The target is the DNA sulfur modification protein DndE from Methanobrevibacter, and the binder is a nanobody of 116 residues. The site poses a mixed chemical problem. At its center is a loop with much of its backbone exposed, which asks for hydrogen-bonding partners more than for grease. Helices carrying both acidic and basic side chains surround it, so a charge that suits one neighbor may offend the next. At one edge, a small hydrophobic patch offers a place for a nonpolar or aromatic group.

Target sequence: MAEGRRIYFDDEDEEKYNKLKTVKIFEKNKTNIDLFSLALIIGLKSGIRTPLGDSARGRVRESTINSSITKYLMMAIAVEEQGINVLANEDDYFKISEEYAKTGIGLLESKYVSEGSNLLDSMEMELVEFYDNKKIDQEE

Starting nanobody sequence: EVQLVESGGGLVQAGGSLRLSCAASGSKSSIRSVGWYRQAPGKQRVVVASINKKGNTYYSNSVKGRFTISRDNAKNTVYLQMNSLKPEDTAVYYCWLAKKGGTHYWGQGTQVTVSS

Here is the predicted structure of the unmutated complex.
């Protein structure tokens, strides 16, 4: 059976994923799907969707995506943003998440690769801020 | 449909400054974020900076501290203030705008050339 929709990210971001895999706090989350999922949440918190560039390529197979909770996370985010009808177009709910993850992987690299800080404490604070800010992002 | 028009590009000596503008026209409802990519000769487009509706910003590491993105909602315009320019900043700079529904739009690009 042919592979379905993959998760895409740009060549420039491949290095960011690779650098983040070497960060000690990420030892339990060393796969691209794990880091994509973190980047997706961080990007969602930022509220910034960044379109993928011309080098975007499929980097995570559908079989890997389907064996994780990540696909449900992507679907939930897309439904929150566009309503339930988005689920009829798989490419659309992947694109929304890929764009959030584009921003998020850049934020993760920028903040945590060079700092040596307590990443778990920083992420905990960002998750709390995300919850508090979710009320503000409703209908504009 | 949204139309984006960049301006402010040009030639500048290293250490100088430029301000790019991106004026948006057309349907501006449901805008989530706006920003800039750049493409140096022979290279792929890379992200420069982004700003969302709430004013949160993101900068690539290569420009952080030197470039500032801002927006003027009354004029529907996004600005990129570029200070301390280096020859490696030479590129075509593209404005982009992303809507809630995943639709995004690109400008035609404006050339920035930084001489040593």
């Amino acid at each position: 059976m042919a592979e379905g929709r993959r998760i895409y990210f740009d060549d420039e971001d491949e290095e960011k994923y690779n650098k983040l895999k070497t960060v000690k706090i990420f030892e339990k989350n060393k796969t691209n799907i794990d880091l994509f999922s973190l980047a997706l949440i961080i990007g969602l918190k930022s509220g910034i969707r960044t379109p993928l560039g011309d080098s975007a390529r499929g980097r995570v197979r559908e079989s890997t995506i389907n064996s994780s909770i990540t696909k449900y996370l992507m679907m939930a985010i897309a439904v929150e943003e566009q309503g339930i009808n988005v689920l009829a177009n798989e490419d659309d709910y992947f694109k929304i998440s890929e764009e959030y993850a584009k921003t998020g992987i850049g934020l993760l690299e920028s903040k945590y690769v060079s700092e040596g800080s307590n990443l778990l404490d920083s992420m905990e604070m960002e998750l709390v801020e995300f919850y508090d800010n979710k009320k503000i992002d409703q209908e504009e | 449909e949204v139309q984006l028009v960049e301006s402010g590009g040009g030639l500048v000596q290293a250490g100088g400054s430029l301000r790019l503008s991106c004026a948006a026209s057309g349907s501006k409802s449901s805008i989530r974020s706006v920003g800039w990519y750049r493409q140096a000769p022979g290279k792929q487009r890379v992200v420069v900076a982004s700003i969302n509706k709430k004013g949160n910003t993101y900068y690539s590491n290569s420009v952080k501290g030197r470039f500032t993105i801002s927006r003027d909602n009354a004029k529907n315009t996004v600005y990129l203030q570029m200070n301390s320019l280096k020859p490696e900043d030479t590129a075509v700079y593209y404005c982009w705008l992303a809507k809630k529904g995943g639709t995004h739009y690109w400008g035609q690009g404006t050339q920035v050339t930084v001489s040593s």

Residues were numbered sequentially along each chain, not by an antibody scheme. Nothing was tested at the bench: both structures and outcomes were computed, and each effect was called from a structure prediction model's score for the interface. Whether any of these designs really binds is unknown.

In the starting model, the nanobody's CDR1 and CDR2 reached the target loop running from G47 to S55. Binder S33 hydrogen-bonded to the backbone of target R49, and binder N52 and N56 both did so to the backbone of target S46. Binder Y58 covered target G106 and L107. CDR3 lay near target R49, P51, E81 and Q82, with binder K100 making several of the contacts. This was the first parent sequence.

## Variant 1: N56K

The substitution N56K, in CDR2, was predicted to impair binding severely. In the parent sequence, the N56 side chain hydrogen-bonded to the backbone of target S46 and rested on target I48. With lysine, the model no longer settled on a reliable placement, so no new contacts can be read. Target K45 and K111 lie nearby, and repulsion between like charges is a plausible reason. The parent sequence was kept.

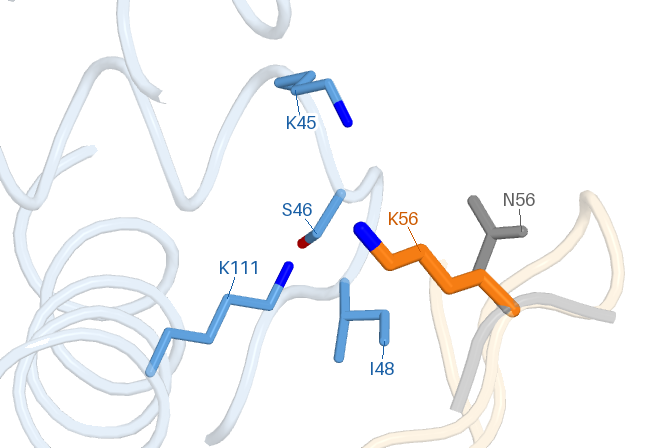
N56K laid onto the parent pose, with target K45, S46, I48 and K111; the old side chain is gray, the new one orange and the target's residues blue. Only one of the repeated predictions is pictured each time, with dashes for its possible hydrogen bonds; only those that persist from model to model count as bonds in the text.

## Variant 2: H104W

H104W, in CDR3, made a much poorer predicted binder. H104 had rested against target P51, a contact that an aromatic tryptophan might have been expected to keep. Instead, the model gave no dependable arrangement of the two chains. Tryptophan is considerably larger than histidine, so crowding may be the cause, though no contacts were available to confirm it. The parent sequence stayed unchanged.

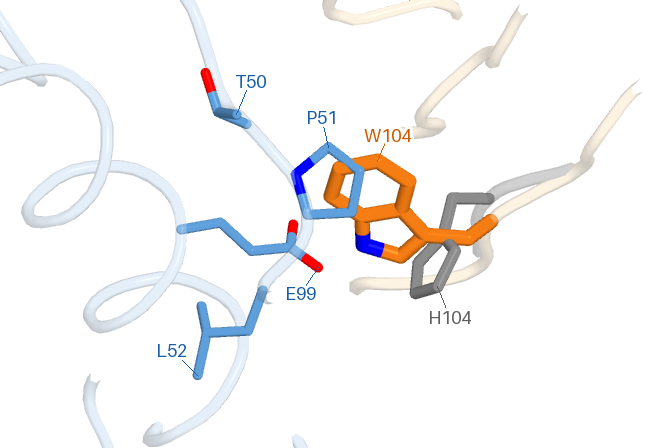
H104W laid onto the parent pose, with target T50, P51, L52 and E99.

## Variant 3: S50T

S50T, in CDR2, was predicted to impair binding by a large margin. The parent's S50 made only slight contact with target I48 and T50. Threonine keeps the hydroxyl and adds one methyl group, yet the predicted placement became unreliable. The inference is that this spot has little spare room, since size is the main thing that changed. The parent sequence was not replaced.

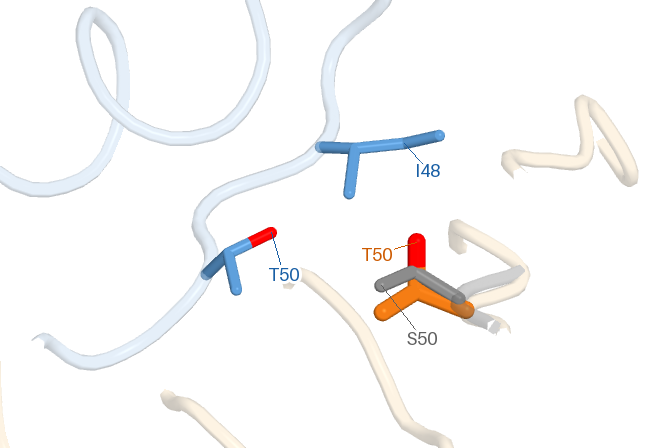
S50T laid onto the parent pose, with target I48 and T50.

## Variant 4: N56V

N56V returned to CDR2 position 56 and was predicted to leave binding about the same. The hydrogen bond from N56 to the backbone of target S46 disappeared, and valine made only light contact with S46 and I48. Neighboring binder N52 also lost its packing against target G47. Since the prediction hardly moved, the N56 hydrogen bond seems to contribute little on its own; valine, unlike lysine, brings no charge. With no gain, the parent sequence was retained.

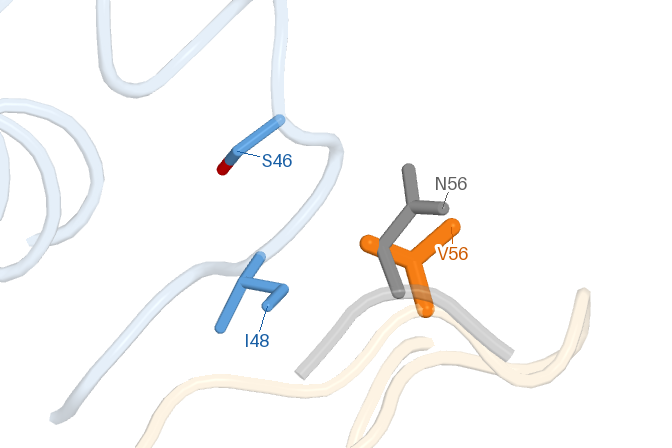
N56V in its own predicted pose, with target S46 and I48.

## Variant 5: N52Y and G101P

This variant paired N52Y in CDR2 with G101P in CDR3, and together they were predicted to impair binding severely. N52 had hydrogen-bonded to the backbone of target S46 and lain against G47 and I48, whereas G101 had only grazed target R49 and Q82. Neither new residue had a trustworthy position. Tyrosine is much bulkier than asparagine and proline much stiffer than glycine, so either could have been at fault; the pair does not say which. The parent sequence carried on.

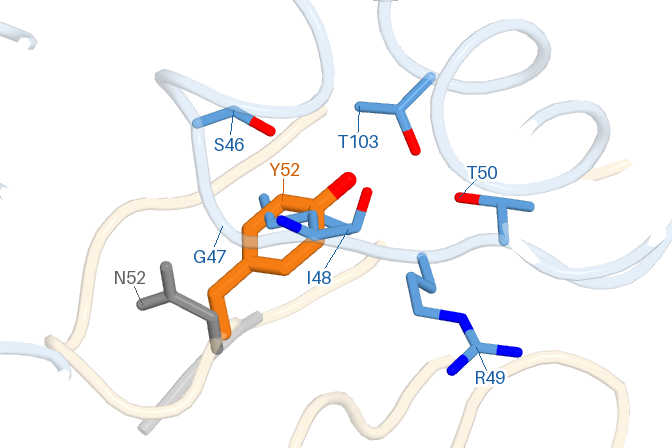
N52Y laid onto the parent pose, with target S46, G47, I48, R49, T50 and T103.

## Variant 6: G101I

G101I tested CDR3 position 101 alone and gave a far poorer predicted binder. The glycine's contact with target R49 and Q82 was slight, so few interactions were there to lose. Even so, the model could not place the isoleucine variant reliably. A likely reading is that the bulky side chain does not fit where glycine had none. The substitution was dropped.

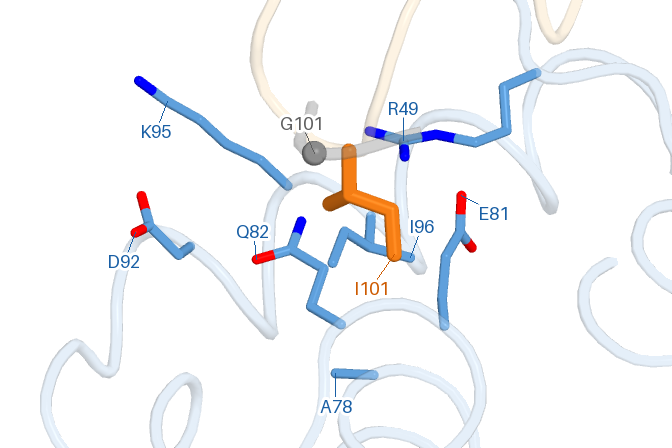
G101I laid onto the parent pose, with target R49, A78, E81, Q82, D92, K95 and I96.

## Variant 7: K54T and H104R

K54T in CDR2 and H104R in CDR3 were tried together, and the pair was predicted to impair binding strongly. K54 had no lasting contact with the target, while H104 lay against target P51. No reliable pose emerged for the variant. Arginine is longer than histidine and positively charged, which could be awkward near target R49, but the effect cannot be assigned to H104R alone. The parent sequence remained in place.

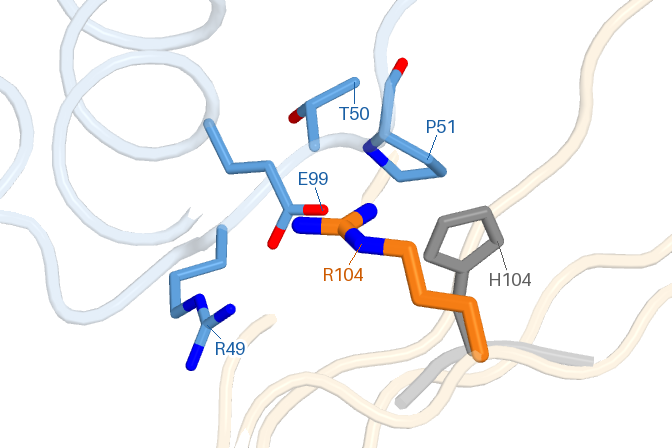
H104R laid onto the parent pose, with target R49, T50, P51 and E99.

## Variant 8: N56K and Y58M

N56K was combined here with Y58M, also in CDR2, and the result was a poorer predicted binder, by a plain margin rather than a large one. In the parent sequence, N56 bonded to the backbone of target S46, and Y58 covered target G106 and L107. Methionine is hydrophobic but lacks the aromatic ring. The drop was smaller than for N56K alone, yet the pose was again unreliable, so the contacts do not explain the difference. Neither substitution was carried forward.

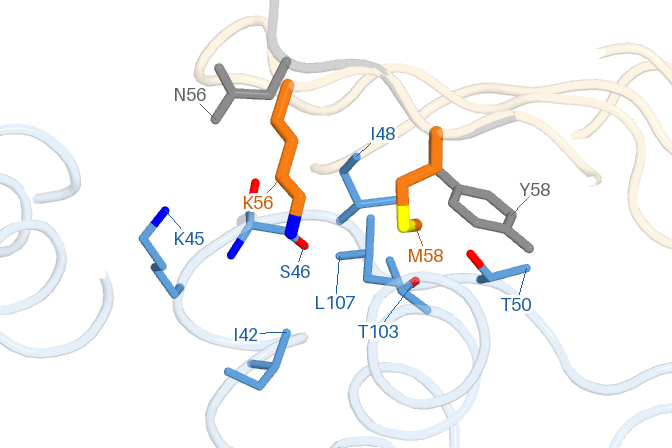
Y58M and N56K laid onto the parent pose, with target I42, K45, S46, I48, T50, T103 and L107.

## Variant 9: N56S and G101S

N56S in CDR2 and G101S in CDR3 together were predicted to impair binding severely. Serine is small and polar, so at position 56 it might still have served the backbone of target S46. At position 101, it added a side chain where glycine had only brushed target R49 and Q82. The model reached no dependable pose. Because losing the N56 hydrogen bond to valine had cost little, G101S is the likelier culprit, though it was not tested alone. The parent sequence stood.

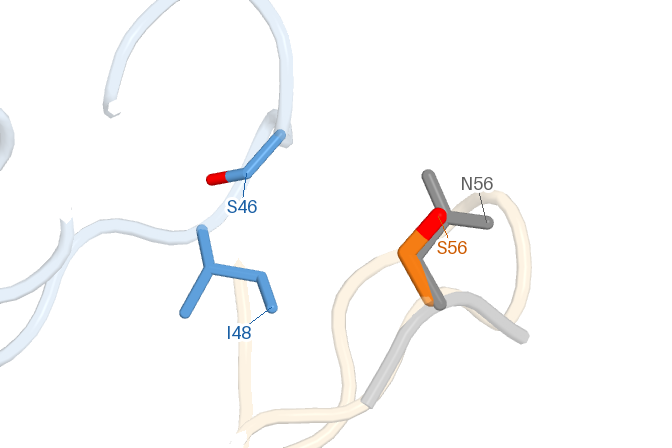
N56S laid onto the parent pose, with target S46 and I48.

## Variant 10: T57V and Y58N

T57V and Y58N, neighbors in CDR2, together made a far poorer predicted binder. T57 had touched target I48 only lightly, but Y58 had lain across target G106 and L107. No contacts for the new pair could be trusted. Asparagine is smaller and more polar than tyrosine, a poor match for a hydrophobic leucine, so its loss of aromatic cover may matter more, but the variant does not separate the two. The parent sequence was kept.

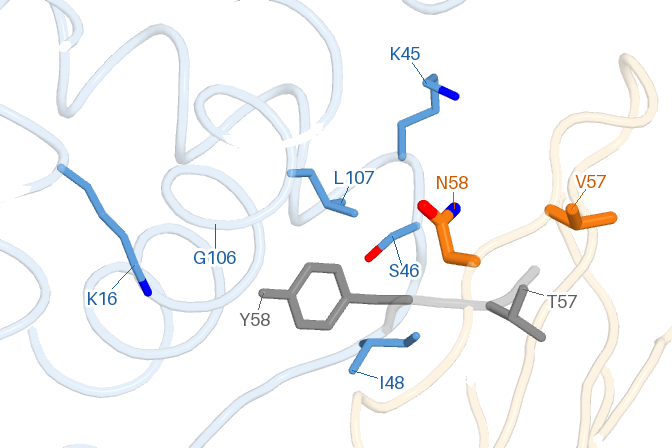
Y58N and T57V, with target K16, K45, S46, I48, G106 and L107.

## Variant 11: S33A

S33A, in CDR1, was predicted to impair binding severely. The substitution removes little more than a hydroxyl group, but that hydroxyl had hydrogen-bonded to the backbone of target R49. Alanine cannot replace that bond, and the model no longer found a reliable pose. The natural inference is that the central loop needs this polar partner. The parent sequence went on unaltered.

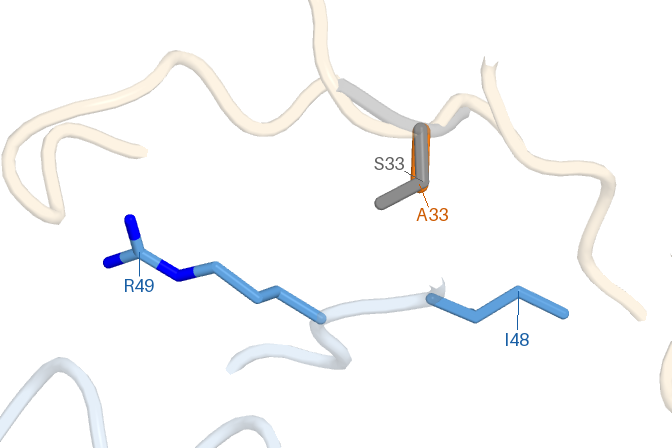
S33A laid onto the parent pose, with target I48 and R49.

## Variant 12: K100R and G101P

K100R and G101P, adjacent in CDR3, were together predicted to impair binding by a large margin. K100 had used its backbone to hydrogen-bond to target R49 and Q82, and its side chain to reach the backbone of target E81. Arginine keeps the positive charge, so loss of charge is not the explanation. Stiff proline in place of flexible glycine is a reasonable suspect, but the pair leaves this open and the pose was unreliable. The parent sequence was retained.

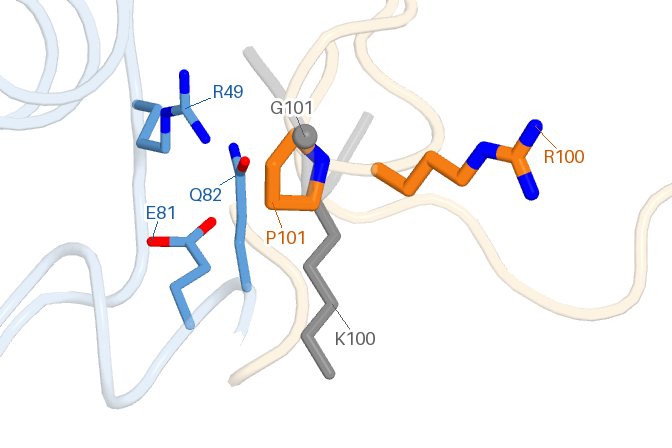
K100R and G101P laid onto the parent pose, with target R49, E81 and Q82.

## Variant 13: G102P and T103S

G102P and T103S, next to each other in CDR3, were together predicted to improve binding greatly. G102 had made only slight contact with target R49, Q82 and E99; P102 lay against target D92 and K95. Position 103 had no lasting target contact before or after. The backbones of binder K99 and G101 also gained hydrogen bonds to target R49. Proline may have stiffened the CDR3 loop in a useful shape, though the two substitutions were not separated. Both were carried forward in a new parent sequence.

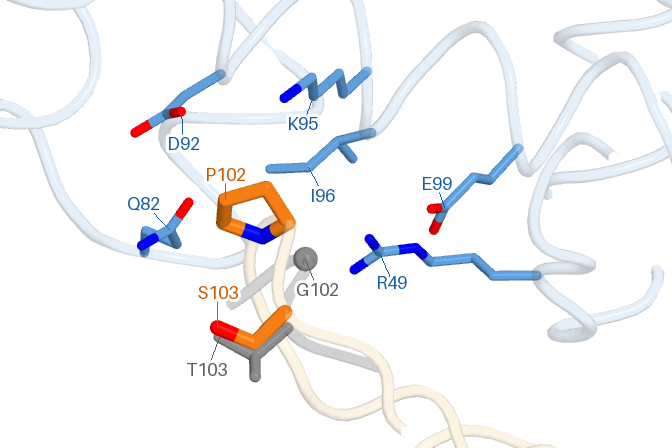
G102P and T103S, with target R49, Q82, D92, K95, I96 and E99.

## Variant 14: R32Q

R32Q, in CDR1, was predicted to improve binding further, by a plain margin. R32 had formed a salt bridge with target E81. Q32 gave that up, but its side chain hydrogen-bonded to the backbone of target G47 and R49 and to target Y100, and lay against R49. Elsewhere, binder Y58 gained contact with target T103, while W106 lost its packing on P51. A neutral amide probably sits more easily beside positively charged R49 than arginine did. R32Q joined the parent sequence.

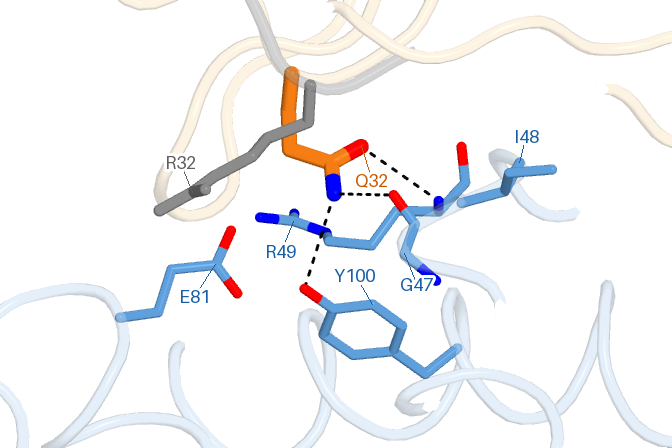
R32Q, with target G47, I48, R49, E81 and Y100.

## Variant 15: Y58L

Y58L, in CDR2, was a plainly poorer predicted binder than the new parent sequence. Leucine still covered target T103, G106 and L107, so the local contacts looked much the same. Farther away, binder Q44 lost packing on D11, N61 lost packing on S110, and the K99 backbone lost its hydrogen bond to R49; W106 regained P51. Leucine lacks tyrosine's aromatic ring and hydroxyl, which may be why hydrophobic cover alone fell short. Y58 was kept.

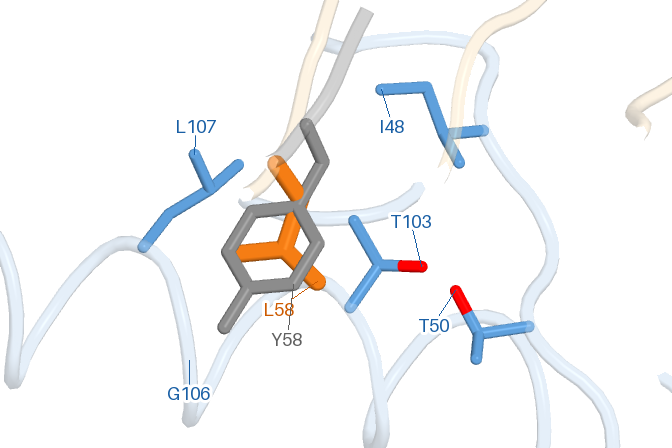
Y58L, with target I48, T50, T103, G106 and L107.

## Variant 16: S33G

S33G revisited CDR1 position 33 and was predicted to impair binding severely. Glycine had no lasting contact with the target, so the hydrogen bond to the backbone of R49 was gone. Neighboring Q32 also lost its contacts with R49 and its hydrogen bond to Y100. New packing of binder Y37 and W106 on target P51 did not make up for this. As with alanine, the missing hydroxyl is the likely reason. The parent sequence was left as it was.

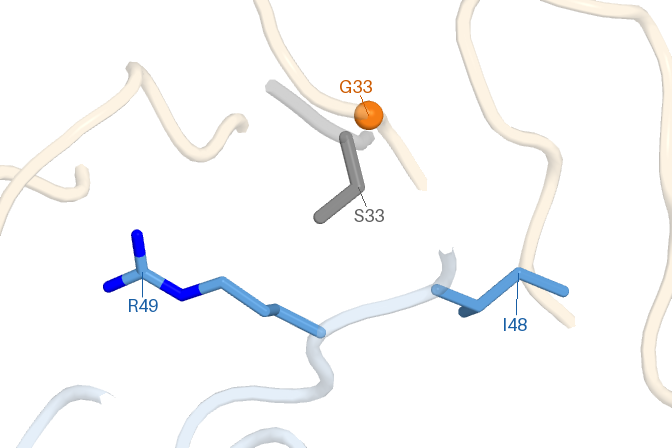
S33G, with target I48 and R49.

## Variant 17: H104D

H104D, in CDR3, was predicted to improve binding by a plain margin. H104 had rested on target P51 and hydrogen-bonded to E99. D104 stayed against P51 and formed a salt bridge with K95, although it also placed a like charge close to E99. The P102 backbone gained a hydrogen bond to K95 as its packing there was lost; W106 regained P51, and N61 lost packing on S110. The attraction to K95 presumably outweighed the repulsion from E99. H104D entered the parent sequence.

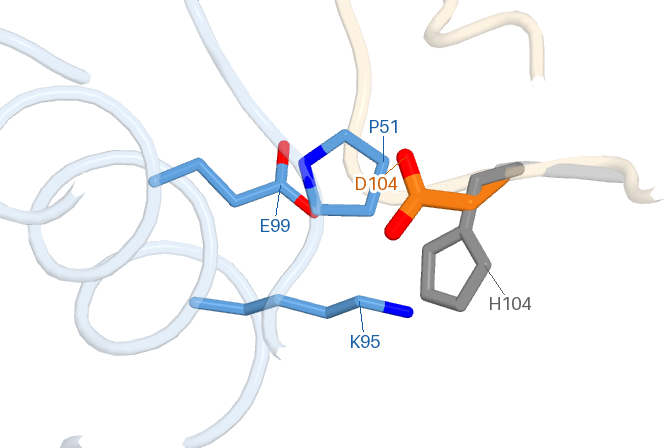
H104D, with target P51, K95 and E99.

## Variant 18: Y58G

Y58G, in CDR2, was predicted to impair binding severely. Tyrosine had covered target G106 and L107, and glycine has no side chain with which to do so. The model gave no reliable pose, so the loss of contact is inferred rather than seen. Removing the whole aromatic group is the simplest explanation. The parent sequence was unchanged.

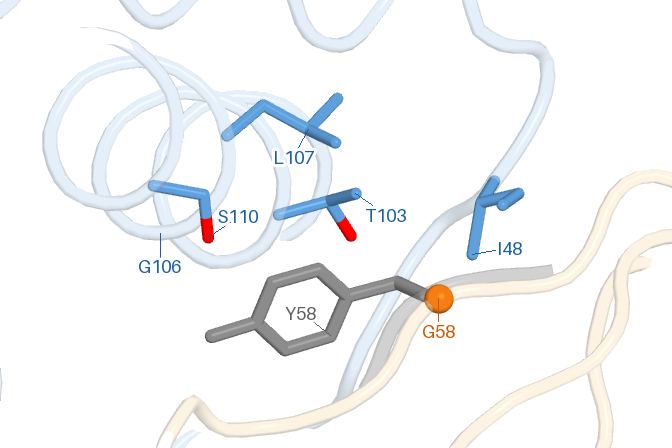
Y58G laid onto the parent pose, with target I48, T103, G106, L107 and S110.

## Final design and what the site wants

The best predicted binder was therefore the parent sequence carrying R32Q, G102P, T103S and H104D. It was predicted to be far better than the starting nanobody, with a well-defined modelled interface.

Final nanobody sequence: EVQLVESGGGLVQAGGSLRLSCAASGSKSSIQSVGWYRQAPGKQRVVVASINKKGNTYYSNSVKGRFTISRDNAKNTVYLQMNSLKPEDTAVYYCWLAKKGPSDYWGQGTQVTVSS

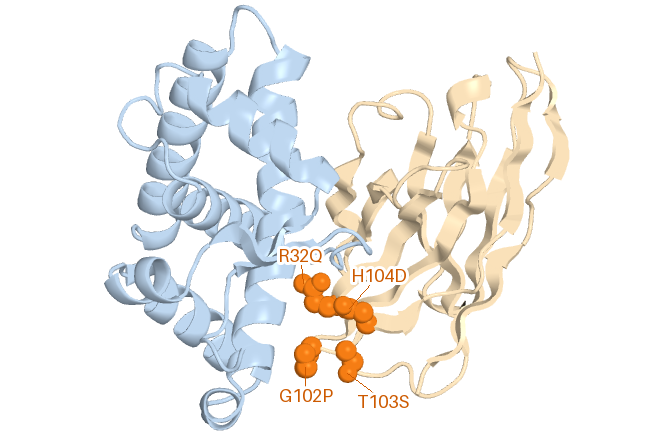
The whole final complex, target pale blue and binder pale orange, with the side chains that differ from the start as orange spheres.

The predictions favor treating the target's central loop as a polar, backbone-rich surface. Binder position 33 needs a small side chain with a hydroxyl: both alanine and glycine, each tried alone, were predicted to cost a great deal. Position 32 favors neutral glutamine, which can serve the loop backbone and Y100, over arginine and its salt bridge to E81. Serine is the safer choice at position 50, where even one extra methyl group was predicted to be harmful.

Position 58 wants tyrosine over G106 and L107. Leucine was plainly poorer and glycine far poorer; methionine and asparagine also fared badly, but only alongside other substitutions. Position 56 is more forgiving, since valine was predicted to be neutral, but lysine is best avoided there. Asparagine at position 52 makes sensible contacts with S46, G47 and I48, although its replacement by tyrosine was never tested alone.

In CDR3, glycine at position 101 is best left alone. Isoleucine failed by itself in the predictions, and proline and serine failed in combinations. Proline at 102 with serine at 103 is favored as a pair, with the credit unassigned. Position 104 favors a compact acidic side chain that can pair with K95 while staying against P51; tryptophan was predicted to be much worse there, and arginine was too, in a pair. The broader lesson is to satisfy the loop's backbone, keep the aromatic cover at its edge, and place each charge with all its neighbors in mind.